Design review of a minibinder against THEM4

An exposed phenylalanine on a helix marks this site on acyl-coenzyme A thioesterase THEM4. The same helix presents a methionine, an aspartate and an asparagine, and strands and loops flank it. All structures and binding effects described here are computed estimates, and none has been tested by experiment.

Target sequence: MESSFECRDDYEGYPGQLHGGVIAMLLDGVMTNCLFATGRVAVTAELGIRYLHPVRTNVPALVRARVERARTRLQIVVAELIQDGKVKARASAKFLEASKPRSPQAPKPKAPSVNG

Starting binder, 94 residues: NNFFEKLKLPFVLEFYKDSDGRTYYPEEEIDFRKRTVTIRLYLVDPKGNKRLAYRVTQTKKGLTDKLIDPTLSKDLLDKAFLLTQVQYDKYFNQ

The predicted pose of the binder on its target:
Amino acid sequence: MESSFECRDDYEGYPGQLHGGVIAMLLDGVMTNCLFATGRVAVTAELGIRYLHPVRTNVPALVRARVERARTRLQIVVAELIQDGKVKARASAKFLEASKPRSPQAPKPKAPSVNG
Amino acid sequence: NNFFEKLKLPFVLEFYKDSDGRTYYPEEEIDFRKRTVTIRLYLVDPKGNKRLAYRVTQTKKGLTDKLIDPTLSKDLLDKAFLLTQVQYDKYFNQ
Repeated sequence: MESSFECRDDYEGYPGQLHGGVIAMLLDGVMTNCLFATGRVAVTAELGIRYLHPVRTNVPALVRARVERARTRLQIVVAELIQDGKVKARASAKFLEASKPRSPQAPKPKAPSVNG
Repeated sequence: NNFFEKLKLPFVLEFYKDSDGRTYYPEEEIDFRKRTVTIRLYLVDPKGNKRLAYRVTQTKKGLTDKLIDPTLSKDLLDKAFLLTQVQYDKYFNQ
């Protein structure tokens, strides 16, 4: 799994640098989507992030993930953020497959917020 | 000021192919001001044009959705619905 992110400057922490919280959400998000692409909906049970180098705003970043280990309800997924051919951050996470029943709200009556 | 007010996560270009070989991929939008999570499933045609097939939004009041492409598989629709709830809980219900 991989994708590109524009690193817009409205996501800055320090000037010119992508906020660490945004980096964490990108890495967790690409890992979540990596599992979703395999037909799994999973909840992040454990997330570890290593911030190796500053991520520059307004420079495209490549975010990529792969499943490192798979079990019935537990997945270990890893991800990287890359800019200018250099790994800027790494993540490793444990995911548990979501087992909640679907909400009956999908067929629920017309949402009252449609027109306020 | 739009600092951290909306975040769109990266796309998966080949998330799911139905029996017709169509590719659906998700887009996640987190709106920290409104405290909402929206998942959009897009269909990509062979020319690379994408169009919205399904949208799900979770708010504190509940979940709303709109099915735009009725050929979307029930399984994928249900998983997008569940993913939206899971992601909302992650950001706003801890």

At the start, the binder's N-terminal loop lies against target Tyr11, its first strand makes a backbone hydrogen bond to target Ser3, and its helix covers target Phe36, Val41 and Val43. Each step mutates the running best binder, initially this design.

The first step, p.Lys17Phe, replaces a first-strand lysine that has no lasting target contact. Predicted affinity decreases sharply, and the mutation is dropped. The variant cannot be placed reliably on the target, so no contacts explain the loss.

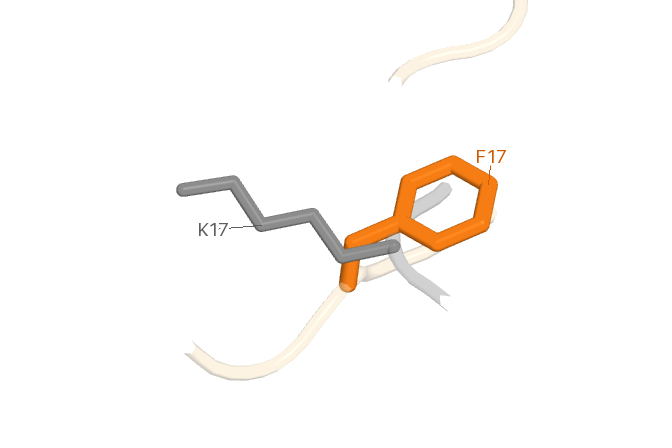
Binder p.Lys17Phe laid onto the earlier pose, with the old side chain gray and the new one orange; target residues, blue in close-ups, are too distant to appear. Each close-up shows one of several predicted models, with close polar atoms joined by dashes; some don't hold up in repeat predictions, and the text doesn't count them.

The mutation p.Lys61Asp reverses the charge of a loop residue outside the interface. Its predicted effect on binding is essentially null. The binder shifts on the target, but the aspartate also finds no partner, and the starting design stands.

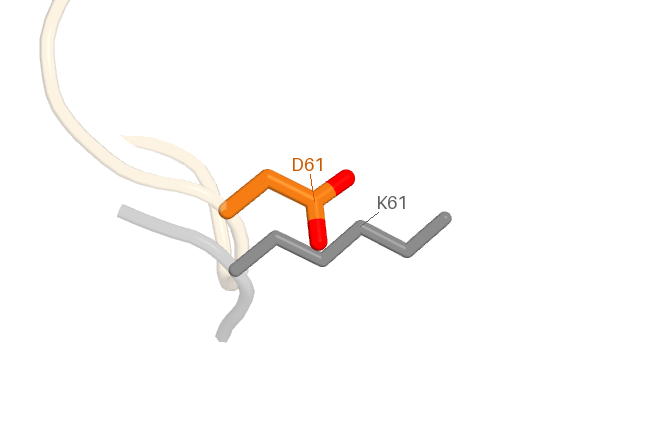
Binder p.Lys61Asp, with no target residue near enough to draw.

On the binder helix, p.Gln85Glu alters a glutamine that holds no steady contact. It makes modeled binding no different and is set aside. The glutamate is equally unengaged, which probably explains why its charge matters little.

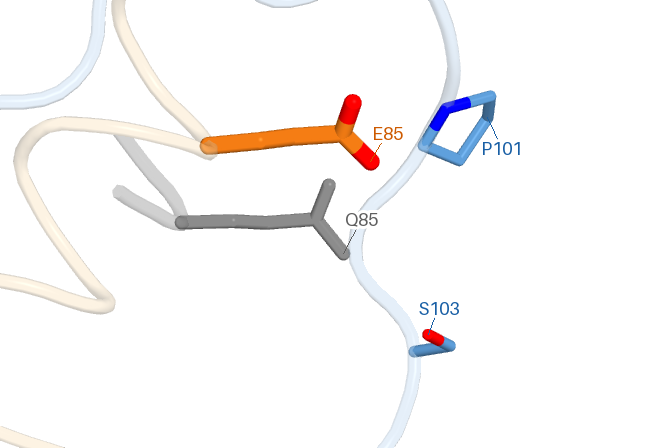
Binder p.Gln85Glu with target Pro101 and Ser103.

The next step pairs p.Leu9Ile with p.Pro10Asn in the first strand, where both old residues touch target Leu26 and the proline also meets target Ser3. Computed binding is about unaltered, and the pair is not kept. In a shifted pose, the isoleucine meets target Met25, the asparagine disengages, and binder Phe11 takes over target Leu26. Gains and losses seem to cancel.

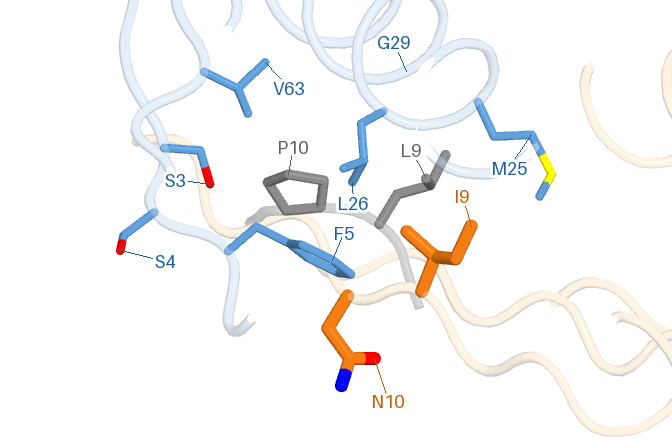
Binder p.Leu9Ile and p.Pro10Asn with target residues including Ser3, Phe5, Met25 and Leu26.

In the second strand, p.Pro26His replaces a proline resting on target Phe36. The change helps predicted binding and becomes the running best. The pose adjusts, and the histidine hydrogen-bonds to target Asn33. The likely benefit is a polar partner for that amide, which a proline ring cannot supply.

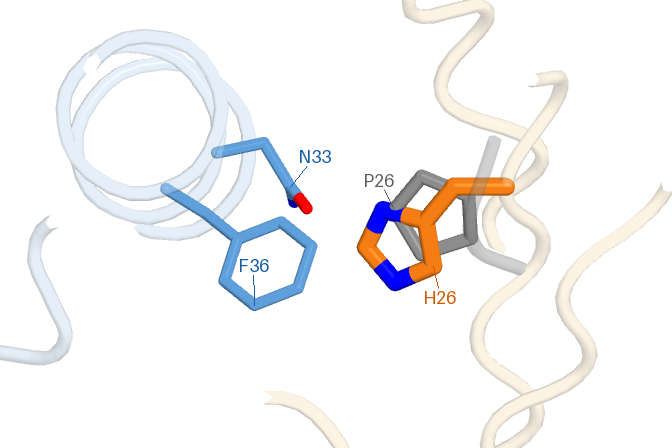
Binder p.Pro26His with target Asn33 and Phe36.

Together, p.Phe32Leu in a loop and p.Tyr91Phe in the helix alter aromatic residues that lie against target Met25. Predicted affinity falls relative to the running best, and both are discarded. The replacements still reach Met25, but the binder moves and its Phe4 leaves target Val22. Either the lost ring or the lost hydroxyl could be responsible.

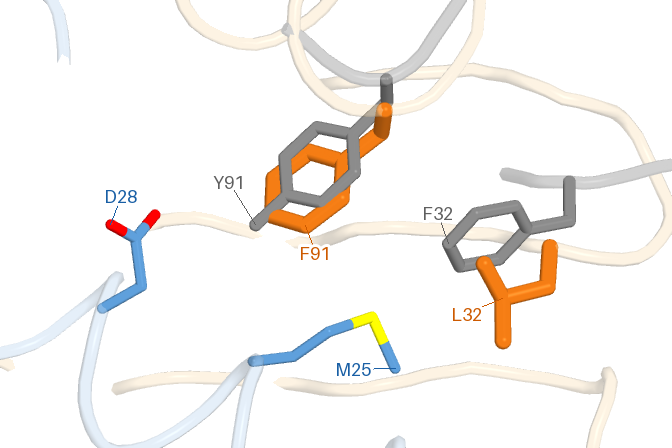
Binder p.Phe32Leu and p.Tyr91Phe with target Met25 and Asp28.

The mutation p.Val86Tyr enlarges a helix residue that sits on target Val43. Modeled affinity decreases, so valine stays. The tyrosine keeps that contact, adds target Ala42 and hydrogen-bonds to the backbone of target Thr44, while binder Leu83 loses target Val41. The bulky ring may gain its contacts at the expense of how the helix is seated.

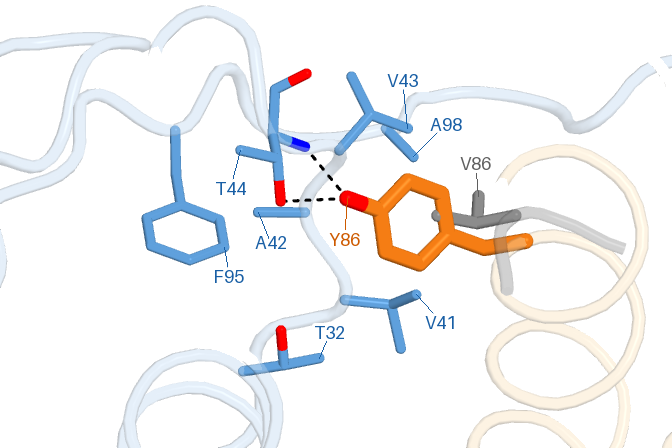
Binder p.Val86Tyr with target residues including Val41, Ala42, Val43 and Thr44.

Next, p.Tyr91His changes only the helix tyrosine beside target Met25. The computed effect is about null, and tyrosine is retained. Histidine still touches Met25, so a smaller, more polar ring appears sufficient. This hints that binder position 32 caused the earlier paired loss, without proving it.

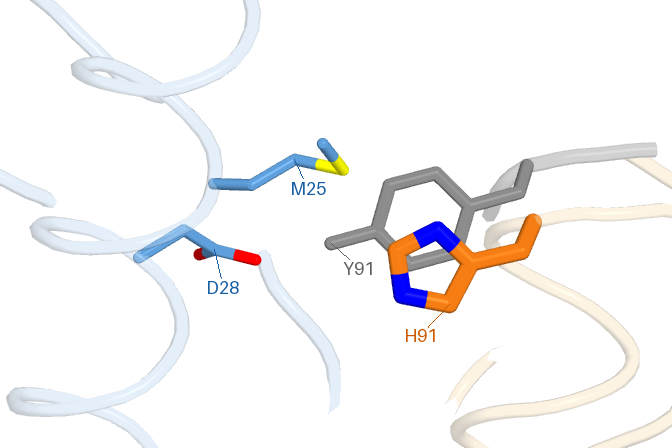
Binder p.Tyr91His with target Met25 and Asp28.

With p.Phe81Tyr, a hydroxyl is added to a helix residue touching Pro112 in the target's tail. This makes predicted binding no different and is not carried forward. The pose shifts and the tyrosine holds no lasting contact, suggesting that the tail contact is worth little.

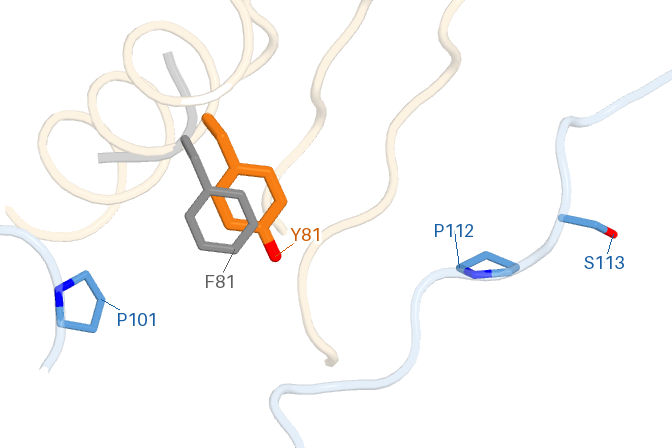
Binder p.Phe81Tyr with target Pro101, Pro112 and Ser113.

The helix mutations p.Leu76Ala and p.Lys90Pro replace a leucine on target Phe36 and a lysine salt-bridged to target Asp28. Computed binding is weaker, and neither is kept. The alanine falls short of the target, while the proline loses the salt bridge and only grazes target Lys110. Lost packing, lost charge pairing and proline's tendency to break helices could each contribute.

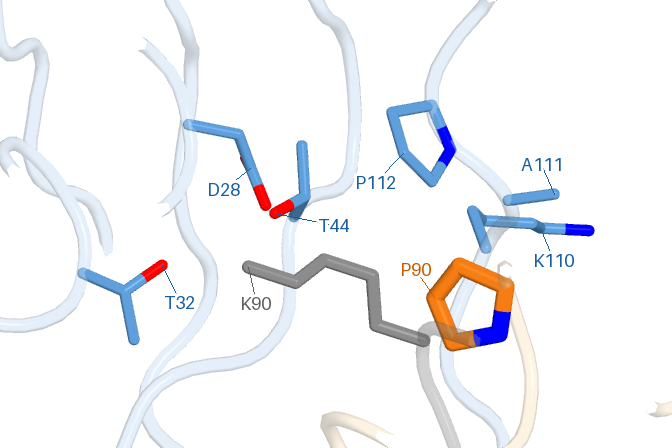
Binder p.Lys90Pro with target residues including Asp28, Thr32 and Lys110.

The milder p.Lys90Arg preserves the positive charge paired with target Asp28. The change hurts predicted binding, so lysine remains. Arginine still forms the salt bridge, and binder His26 gains target Phe36, so the contacts do not explain the loss. The larger charged group may simply fit less well.

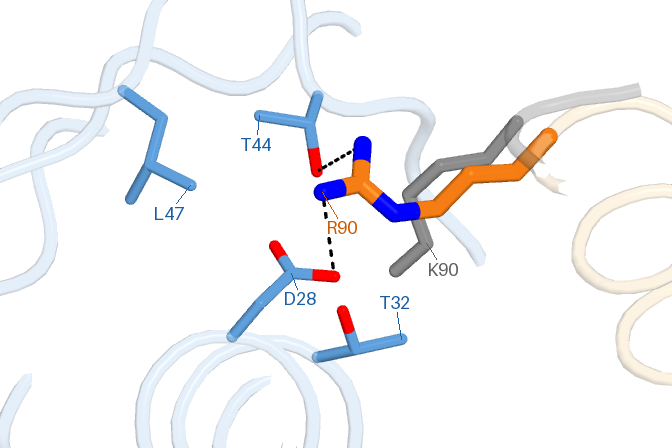
Binder p.Lys90Arg with target Asp28, Thr32, Thr44 and Leu47.

Back in the first strand, p.Leu9Ile comes with p.Leu13Trp. Binder Leu9 touches target Leu26, and binder Leu13 touches target Met1, Asn33 and Phe36. Predicted affinity rises, and both mutations join the running best. The isoleucine now meets target Phe5, Tyr11 and Met25, and the tryptophan spreads over target Ser3, Gly29, Val30 and Asn33. Binder Phe3 also gains target Glu12, and binder His26 gains target Phe36. Because glycine has no side chain, the target helix plausibly offers room for a broad indole ring. Neither mutation is tested alone, so the credit belongs to the pair.

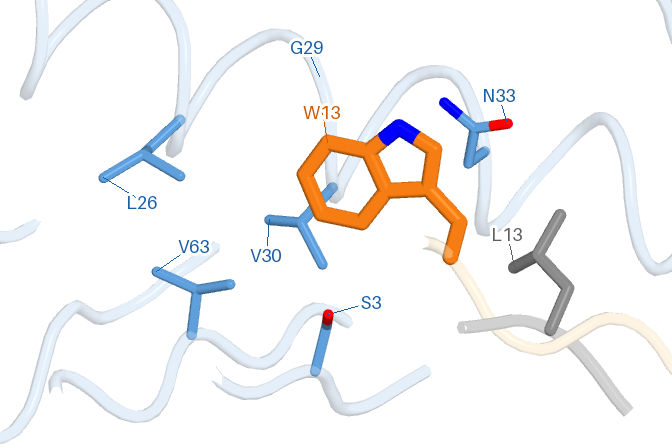
Binder p.Leu13Trp, with the old binder laid onto the new pose, near target Ser3, Gly29, Val30 and Asn33.

The following step combines p.Ile9Gly, at the strand residue touching target Phe5, Tyr11 and Met25, with p.Phe81Lys, at a helix residue now without steady contact. Modeled affinity decreases, and the running best stands. Glycine only brushes target Tyr11, lysine stays unengaged, and binder Phe3 and His26 lose packing. The missing isoleucine side chain and a looser strand are the likelier causes, though the lysine cannot be excluded.

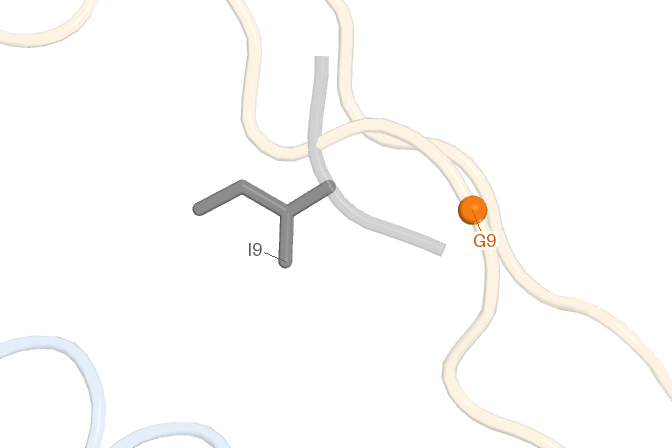
Binder p.Ile9Gly, with the old binder laid onto the new pose and no target residue near enough to draw.

The mutation p.Leu82Asn replaces a helix leucine nestled among target Val41, Ala98, Ser99 and Pro101. Its predicted effect is unfavorable, and leucine is kept. Asparagine holds on to target Val41 and Pro101 but loses the others. A polar amide probably suits this largely nonpolar patch poorly.

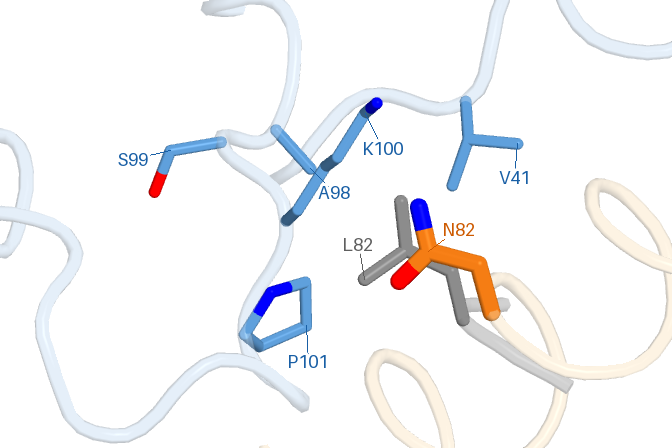
Binder p.Leu82Asn with target Val41 and Ala98 through Pro101.

Beside it, p.Leu83Met alters a leucine lying on target Phe36 and Val41. It makes computed binding weaker and is dropped. Methionine keeps both partners and adds target Thr32, yet binder Phe3 loses target Glu12 and binder Ile9 loses target Met25. The longer, more flexible chain may unsettle packing elsewhere.

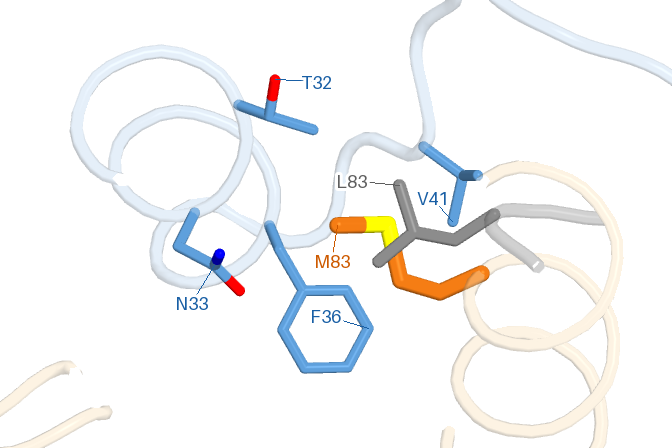
Binder p.Leu83Met with target Thr32, Asn33, Phe36 and Val41.

The mutations p.Lys17Phe and p.Lys61Asp now return together, at strand and loop lysines that still lack stable target contacts. Computed binding is roughly unaltered, and the pair is not adopted. In a shifted pose, the phenylalanine reaches target Phe36 and Ala37 while the aspartate stays free. Binder His26 loses its hydrogen bond to target Asn33 and binder Ile9 leaves target Met25, perhaps offsetting the gain. The sharp loss from p.Lys17Phe alone thus seems to depend on the surrounding sequence.

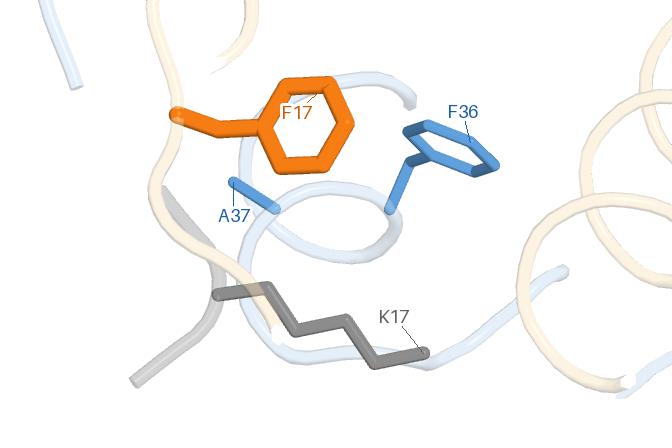
Binder p.Lys17Phe, with the old binder laid onto the new pose, near target Phe36 and Ala37.

In the loops, p.Phe32Ile replaces the ring on target Met25, and p.Lys61Glu changes the lysine outside the interface. The combination hurts predicted binding and is discarded. Isoleucine still touches Met25, glutamate finds no partner, and binder Phe3 loses target Glu12. Since aspartate is tolerated at binder position 61, the lost ring is the likelier cause.

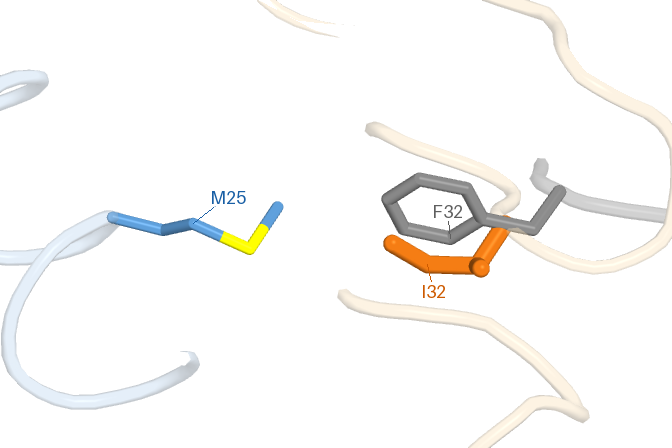
Binder p.Phe32Ile with target Met25.

The best design overall carries p.Leu9Ile, p.Leu13Trp and p.Pro26His. It is predicted to bind far better than the start, and its interface is modeled with confidence.

Final binder: NNFFEKLKIPFVWEFYKDSDGRTYYHEEEIDFRKRTVTIRLYLVDPKGNKRLAYRVTQTKKGLTDKLIDPTLSKDLLDKAFLLTQVQYDKYFNQ

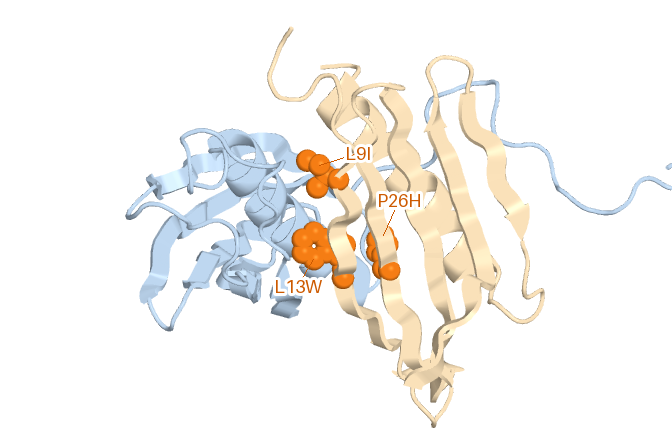
The whole final complex, with the target pale blue, the binder pale orange, and the side chains of p.Leu9Ile, p.Leu13Trp and p.Pro26His as orange spheres.

The predictions favor a binder that covers the target helix with closely fitted nonpolar side chains and supplies partners for its polar ones. On the binder strands, this means Ile9 against target Phe5, Tyr11 and Met25 together with Trp13 over target Gly29 and Val30, plus a hydrogen-bonding His26 at target Asn33. Around target Met25, an aromatic ring appears preferable at binder position 32, while position 91 accepts tyrosine or histidine. On the binder helix, they favor leucines at 82 and 83, and possibly 76, across the target's Phe36 and Val41 surface, a compact Val86 on target Val43, and Lys90 opposite target Asp28.

The same predictions argue against tyrosine at binder position 86, asparagine at 82 and probably glycine at 9, and even against the conservative methionine at 83 and arginine at 90. Alanine at 76 with proline at 90 is also disfavored, and phenylalanine at 17 is a risk with no predicted gain. Binder positions 61, 81 and 85 tolerate the single mutations tried. An added contact is a poor guide by itself, since it often comes with the loss of another elsewhere in the interface.